# Side-chain replacements in a nanobody against NtrB

The target was the two-component sensor histidine kinase NtrB from Enterobacteriaceae, possibly a single domain of it.

Target sequence: LLAPHRKAQVVGDVNIHEICERVLALVLIEHPKGLTITRDYDTSLPDFRGDREQLIQMVLNIVQNAAQVLGARIAAGDAQIVLRTRVARQVTIGKQRWRLALELHIEDNGPGVPAEIRDRIFFPLVSGREGGSGLGLT

Starting nanobody, numbered sequentially along the chain: EVQLVESGGGLVQPGGSLRLSCTASGMTNEILAMGWYRQAPGNQRELAATIIGESFPKYADSVKGRFTISRDKNTVYLQMNSLKPEDTAVYYCHLLYFDEGGTAHDYWGQGTQVTVSS

Backbone model:
């Protein structure tokens, strides 16, 4: 019996911090020494509609890329990642404007250009004219 | 103070089964993950299985389909079926838990020996 090649989307209510907690745990399981992760959450953020497993994988890929940049610091025992969540207002994602979005900001202490390039992910909530429930990445 | 109490190791024949358990105490916040790492002689400690939150398991490829992890509150269980000689290792309970400053910390048990030998 052949299994399906592609997993069907499972859309439901997700909380951004549940996503972050799962990703954070997965990254630390892969890097049990040398990496410190600190959370800085806005705990008032609402749930949004999405596919929990897809979102976990997407955010995991982004945080894993940050950890990859930190290879030398992980070896030295001083690598740091901060996961920060905030509300964003009047945000343009692609060519569409949203009155409200959730922002996930992933900061690291990697080499090179500090602080000037950071990964930011937006999860649209309310469009300028109508309610929104899409996923926006930058 | 966080403490981990492990039990369940032992000697079994190939194809046999064992069940490990680990109970955590002394936490002031919710547990981020609990599970098991294993270390065979001469090797680095490696993930065997963990459960993230209360219901999200992750397994090493080498144990998928044979090991089942589950959690009941502060206790994690590892059901190990169809054991092979290469599963021989010390199994360490692992707890991932946030401090009050938002930084995640690892806590480790003392380890329990699992030996699979005919």
């Amino acid at each position: 019996l052949l299994a399906p090649h592609r997993k069907a989307q499972v859309v439901g209510d997700v909380n951004i911090h549940e996503i972050c907690e799962r990703v954070l745990a997965l990254v630390l399981i892969e890097h049990p020494k040398g990496l410190t992760i600190t959370r800085d959450y806005d705990t008032s953020l609402p749930d949004f509609r999405g596919d929990r497993e897809q979102l976990i994988q997407m955010v995991l890929n982004i945080v894993q890329n940050a950890a990859q940049v930190l290879g030398a610091r992980i070896a030295a025992g001083d690598a740091q990642i901060v996961l920060r969540t905030r509300v964003a207002r009047q945000v343009t994602i692609g060519k569409q404007r949203w009155r409200l979005a959730l922002e996930l900001h992933i900061e690291d202490n990697g080499p090179g250009v500090p602080a000037e390039i950071r990964d930011r992910i937006f999860f649209p909530l309310v469009s300028g004219r109508e309610g929104g429930s899409g996923l926006g990445l930058t | 103070e966080v403490q981990l109490v492990e039990s369940g190791g032992g000697l079994v024949q190939p194809g046999g089964s064992l069940r490990l358990s680990c109970t955590a105490s002394g936490m002031t916040n919710e547990i981020l993950a609990m599970g098991w790492y294993r270390q065979a002689p001469g090797n680095q400690r490696e993930l065997a299985a963990t459960i993230i939150g209360e219901s999200f398991p992750k397994y090493a490829d080498s144990v998928k389909g044979r090991f089942t992890i589950s959690r009941d509150k502060n206790t994690v269980y590892l059901q190990m079926n169809s054991l092979k000689p290469e599963d021989t290792a010390v199994y360490y309970c692992h707890l991932l838990y946030f401090d009050e400053g938002g930084t995640a910390h690892d806590y480790w048990g003392q380890g329990t020996q699992v030996t699979v030998s005919s």

All structures and binding outcomes described here were computed by a predictive model rather than measured.

## CDR3 and CDR2 against the target's strand and helix

The first design combined S55A in CDR2 with G102R in CDR3 and was predicted to bind much more weakly than the starting nanobody. Binder Ser55 had made no consistent contact, whereas binder Gly102 had formed a main-chain hydrogen bond with Arg39, on a strand of the target. The model could not place the variant reliably. An arginine beside target Arg39 may have been repelled by the like charge, although the effects of the two replacements could not be separated. The starting nanobody remained the incumbent, the best design so far.

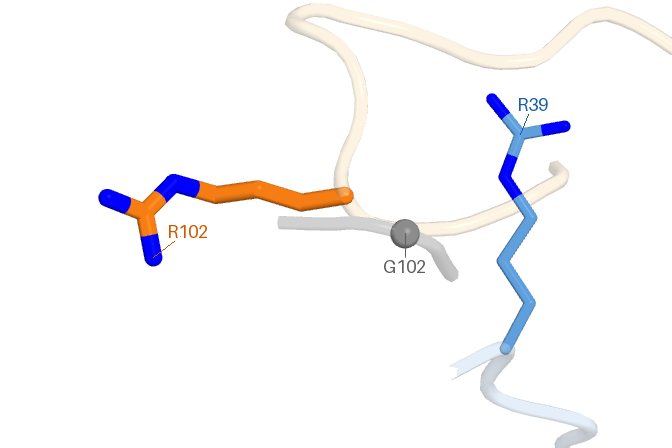
G102R near target Arg39, with the variant overlaid on the earlier pose; in the close-ups, old side chains are gray, new ones orange and target residues blue. These views use one predicted model apiece and draw its polar contacts as dashes; the description keeps to bonds found in a majority of the models.

Pairing L96N with G102Q, both in CDR3, sharply reduced predicted binding. In the incumbent, binder Leu96 rested against Leu28 of the target helix while binder Gly102 bonded to the strand. No dependable binding mode emerged for the variant. Asparagine is about as large as leucine but polar, so it may have been a poor partner for a hydrocarbon surface. This design alone could not assign the loss to either replacement, and neither was kept.

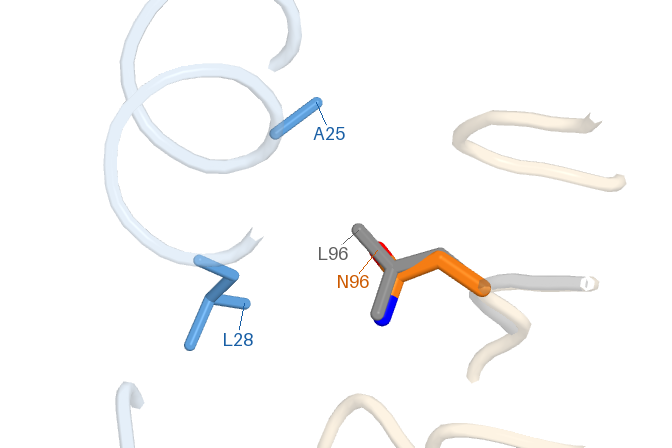
L96N near target Ala25 and Leu28, with the variant overlaid on the earlier pose.

T50S in CDR2 together with A104Y in CDR3 was predicted to be strongly deleterious. Binder Thr50 had lain against target Ile29, and the backbone of binder Ala104 had been hydrogen-bonded to that of target Ile37. The variant's position on the target was uncertain. Serine lacks threonine's methyl group and offers less nonpolar surface, while tyrosine needs far more room than alanine and could have crowded the backbone pairing. Either might have contributed, and the incumbent stood.

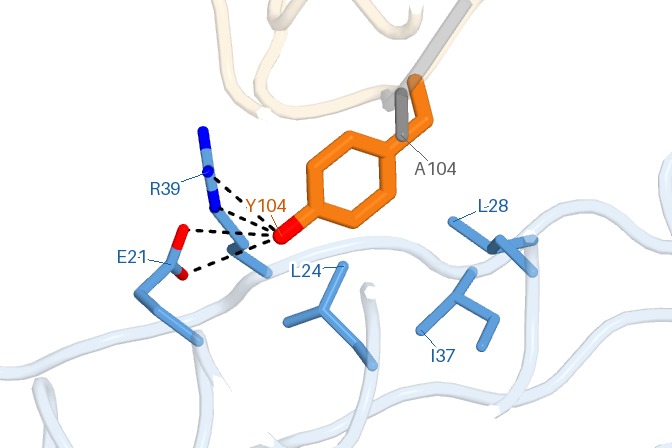
A104Y with target Glu21, Leu24, Leu28, Ile37 and Arg39.

## The loop margins and the CDR3 contact surface

With E54D in CDR2, predicted binding was essentially unchanged. Neither the original glutamate nor the aspartate maintained contact with the target. Shortening a side chain by one methylene while preserving its charge would be expected to matter little at such a position. The replacement was not carried forward.

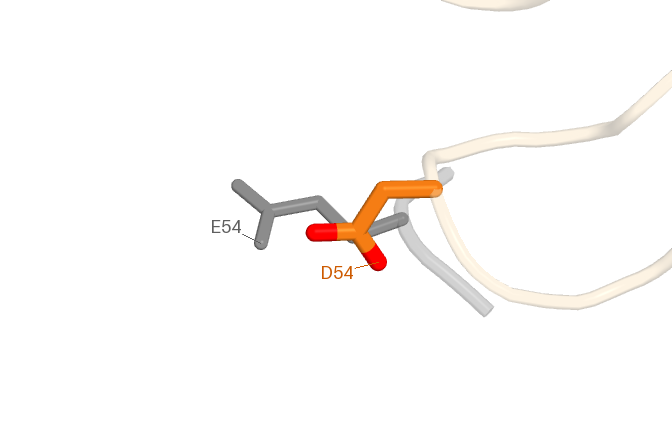
E54D, with no target residue close enough to be drawn.

Predicted affinity fell steeply when L96W was combined with G102I. The incumbent had used these binder positions for a nonpolar contact with target Leu28 and a backbone bond to target Arg39, and the variant could not be docked with any certainty. Tryptophan is hydrophobic but may have been too large for the leucine's place. Isoleucine branches close to the main chain, which could have restricted a loop shape that glycine allowed. Neither explanation was tested separately, and the design was dropped.

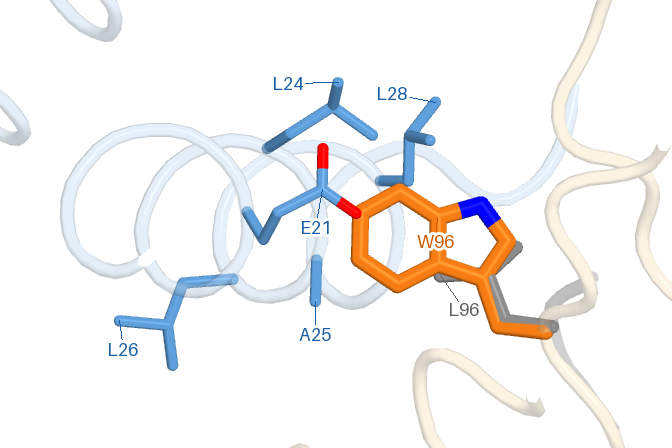
L96W beside target Glu21, Leu24, Ala25, Leu26 and Leu28, with the variant overlaid on the earlier pose.

The next design carried N29L in CDR1 and D106E in CDR3, and it was predicted to bind much more tightly. Binder residue 29 had no persistent target contact as either asparagine or leucine, and binder residue 106 only grazed target Pro32 before and after. The differences appeared elsewhere. Binder Leu32, already against target Glu21 and Ala25, now also reached target Leu24. Meanwhile, binder Tyr37 lost its hydrogen bond to the backbone of target Ile29, and binder Thr50 no longer sat closely against that residue.

These contacts did not readily explain so large a gain. The replacements may have adjusted how the loops presented their neighboring side chains, but neither could be credited alone. Both were carried forward in the new incumbent.

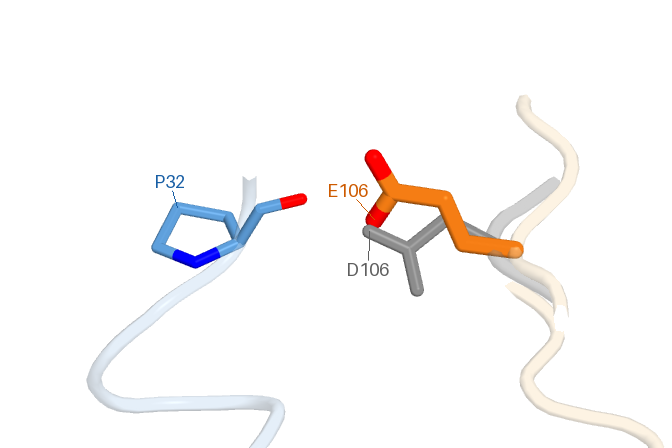
D106E beside target Pro32.

## The face of the target helix

L32E in CDR1 was predicted to impair binding severely. Binder Leu32 had covered target Glu21, Leu24 and Ala25, and with glutamate in its place the model found no convincing complex. The likely difficulty was a negative charge on a largely nonpolar patch, next to the target's own Glu21. Burying a carboxylate means stripping away its water, a cost that usually needs a complementary partner to repay it. Leucine was retained.

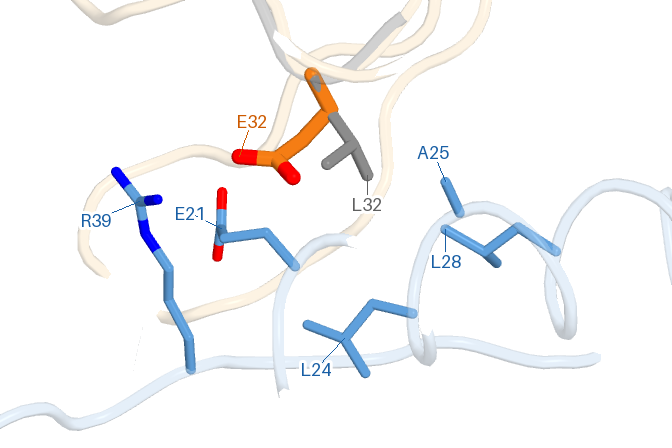
L32E among target Glu21, Leu24, Ala25, Leu28 and Arg39, with the variant overlaid on the earlier pose.

A design with K58F in CDR2 and A104R in CDR3 was also predicted to bind far more weakly. Binder Lys58 had leaned on target Leu26, as lysine can do through its flexible hydrocarbon stem, and binder Ala104 had paired with the backbone of target Ile37. No reliable arrangement was obtained for the variant. A rigid ring may have fitted poorly at position 58, or a long side chain may have disturbed the pairing at position 104. The incumbent was kept, with the cause unresolved.

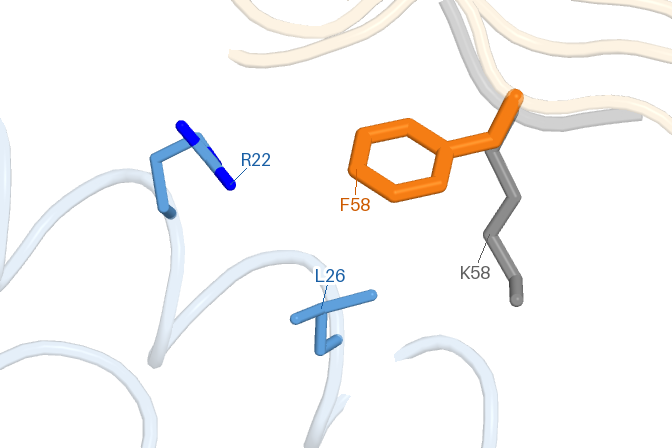
K58F near target Arg22 and Leu26, with the variant overlaid on the earlier pose.

The combination of L32A in CDR1 and I52V in CDR2 was predicted to be roughly neutral. Binder Ala32 gave up the leucine's contacts with target Glu21, Leu24 and Ala25, while binder Val52 still met target Ala25 and Leu26, as isoleucine had. The nanobody shifted, bringing its Ile31 against target Glu21 and Arg22 and its Ala33 against target Ile29. At the same time, binder Glu30 lost a salt bridge to target Arg39, and binder Phe98 parted from target Glu21 and Arg39.

The new contacts apparently offset the lost ones. Since alanine was tolerated at position 32 in this pairing, the earlier result with glutamate probably owed more to the added charge than to the missing leucine. The incumbent did not change.

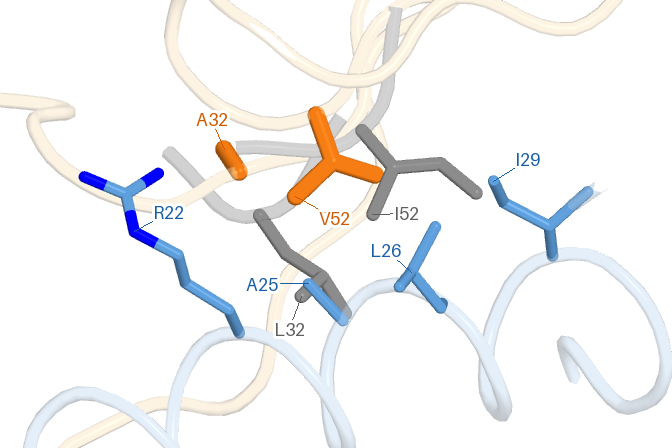
I52V and L32A with target Arg22, Ala25, Leu26 and Ile29, with the old binder overlaid on the new pose.

## Around target Arg39 and the neighboring helix

Introducing G102Y and A104Y together greatly reduced predicted binding. The original binder residues had made backbone hydrogen bonds to target Arg39 and Ile37. In the variant, the nanobody adopted a different binding mode, with its Tyr102 against target His17, Glu18 and Glu21 and its Tyr104 against target Ala25. The rings thus found surfaces to touch, but these seemed a poor substitute for pairing with the strand. The design was discarded.

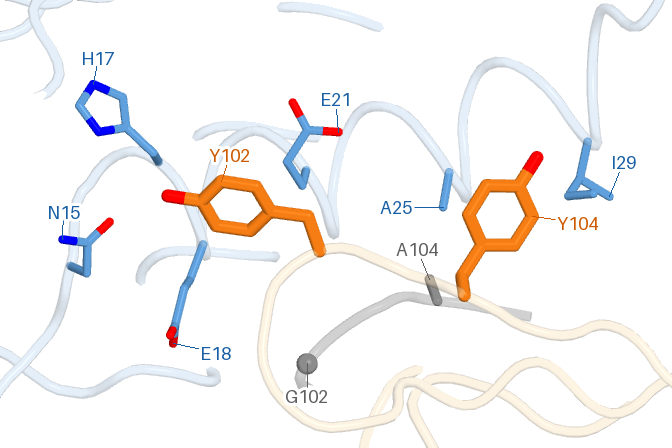
G102Y and A104Y with target Asn15, His17, Glu18, Glu21, Ala25 and Ile29, with the old binder overlaid on the new pose.

G102D on its own left predicted affinity about where it had been. Binder Asp102 preserved the main-chain bond to target Arg39, showing that this bond did not require glycine, and it added both close contact and a salt bridge with that arginine. However, binder Leu96 lost its contact with target Leu28. That loss, or the cost of partly desolvating the charges, may have cancelled the benefit. The incumbent was retained.

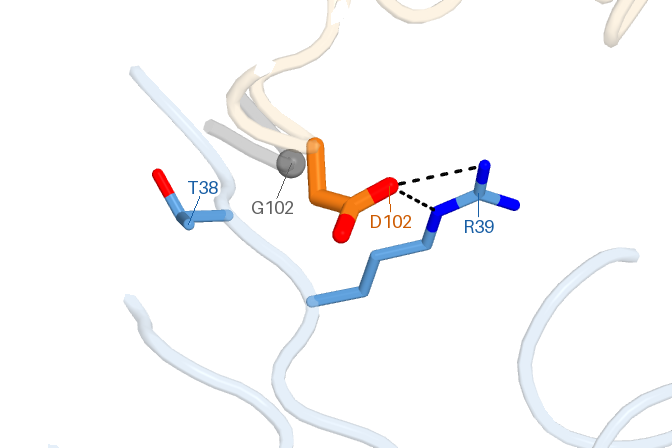
G102D beside target Thr38 and Arg39.

For T50E in CDR2, predicted affinity fell markedly. Binder Thr50 only brushed target Ile29 in the incumbent, yet the glutamate variant had no well-defined placement on the target. A longer, charged side chain facing an isoleucine would plausibly be both crowded and poorly solvated. Even a position that contributed little contact could therefore limit the choice of residue, and threonine stayed.

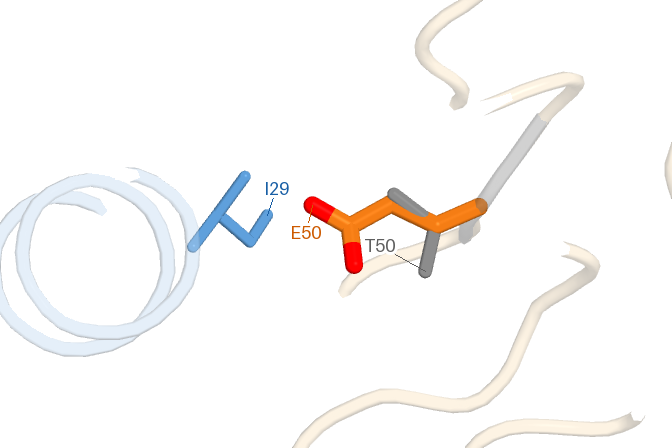
T50E near target Ile29, with the variant overlaid on the earlier pose.

F56Y in CDR2 plus T103E in CDR3 was predicted to be highly deleterious. Binder Phe56 had stacked against target Arg22, and binder Thr103 had hydrogen-bonded to target Thr38. The model did not settle on a trustworthy complex. Tyrosine adds only a hydroxyl to the ring, whereas glutamate removes threonine's short, branched shape, which suits strand pairing, and introduces a charge. T103E was chemically the larger change, but it was not isolated, and both replacements were dropped.

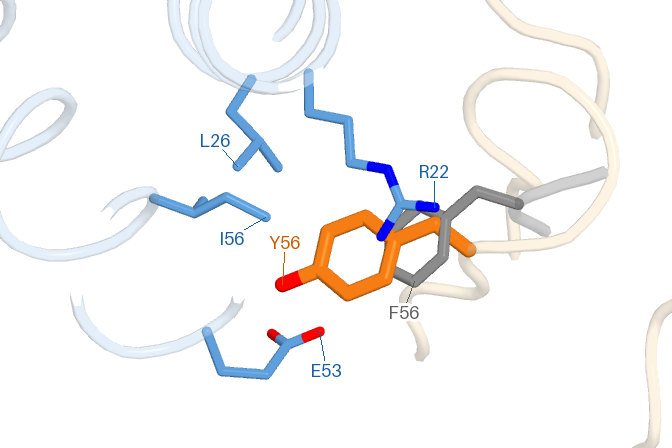
F56Y with target Arg22, Leu26, Glu53 and Ile56.

When G102D was accompanied by A104Y, the design was predicted to bind much more weakly than the incumbent. Binder Asp102 again made its backbone bond, close contact and salt bridge with target Arg39. Binder Tyr104 lay against target Leu28 and hydrogen-bonded to the backbone of target Leu35, but alanine's main-chain bond to target Ile37 was gone. So were the contacts of binder Leu96 with target Leu28, binder Phe98 with target Glu21, and binder Thr103 with target Thr38.

Because G102D alone had been predicted to be neutral, this comparison pointed to A104Y. The ring probably pried part of CDR3 away from the strand, in keeping with the poor predictions for every design with a large residue at position 104. The incumbent stood.

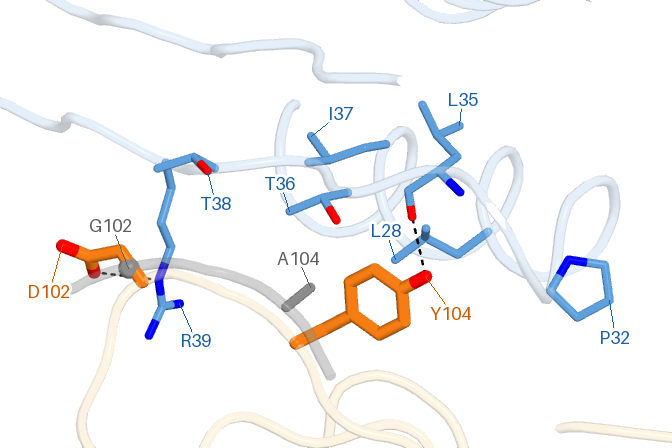
A104Y and G102D with target Leu28, Pro32 and Leu35 through Arg39.

G102Q alone was predicted to improve binding. Binder Gln102 kept the backbone bond that glycine had made with target Arg39, and its side chain lay against that residue and formed a further hydrogen bond to it. Unlike with aspartate, the contact between binder Leu96 and target Leu28 survived. The longer, neutral amide may have reached the arginine without displacing the loop. This also cast suspicion on L96N in the earlier pairing with G102Q, although that design had a different background. G102Q was carried forward in the new incumbent.

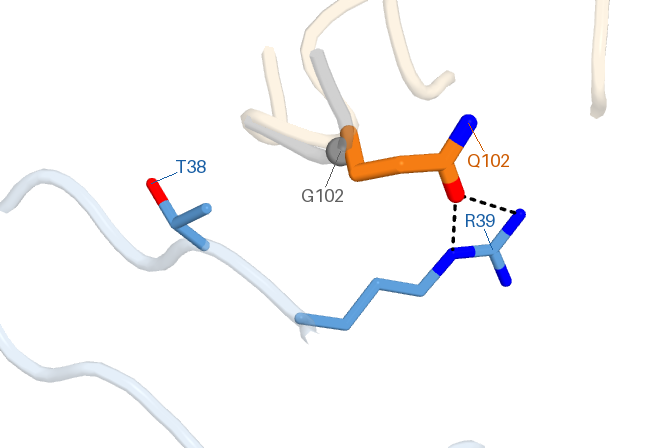
G102Q beside target Thr38 and Arg39.

## The interface as a whole

The best design overall contained N29L, G102Q and D106E. It was predicted to bind much more tightly than the starting nanobody, and its interface was modelled with confidence.

Final sequence: EVQLVESGGGLVQPGGSLRLSCTASGMTLEILAMGWYRQAPGNQRELAATIIGESFPKYADSVKGRFTISRDKNTVYLQMNSLKPEDTAVYYCHLLYFDEGQTAHEYWGQGTQVTVSS

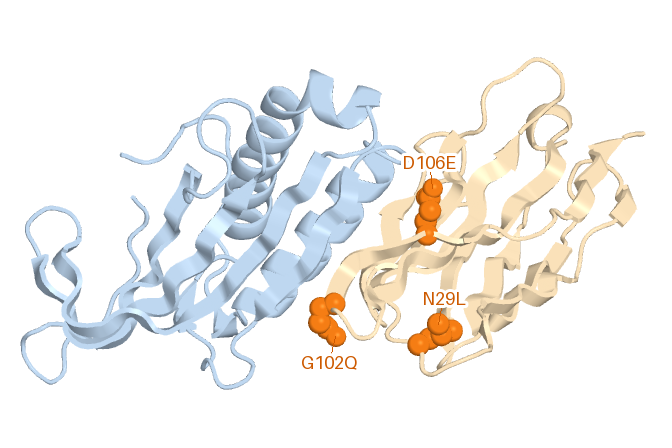
The whole final complex, with the target in pale blue, the binder in pale orange and the side chains that differ from the start as orange spheres.

The predictions favored a binder that covered the target helix with mostly nonpolar surface. Binder Leu32 met target Glu21, Leu24 and Ala25, while binder Ile52 met target Arg22, Ala25 and Leu26. Binder Phe56 rested on target Arg22, binder Lys58 on target Leu26, and binder Leu96 on target Leu28. Binder Phe98 spanned helix and strand by touching target Glu21, Leu24 and Arg39. Smaller nonpolar residues at binder positions 32 and 52 were tolerated together, but glutamate at either 32 or 50 was strongly disfavored.

Along the target strand, the predictions favored intact backbone pairing by CDR3. That meant a small residue at binder position 104 opposite target Ile37, with threonine retained at 103 to bond to target Thr38. Target Arg39 was best served by a neutral hydrogen-bonding glutamine at binder position 102, alongside the salt bridge from binder Glu30. Leu29 and Glu106 of the binder were favored as a pair, despite making little direct contact. The clearest things to avoid were negative charge against the helix's nonpolar patches, bulk at binder position 104, and new side-chain contacts gained at the expense of the backbone pairing.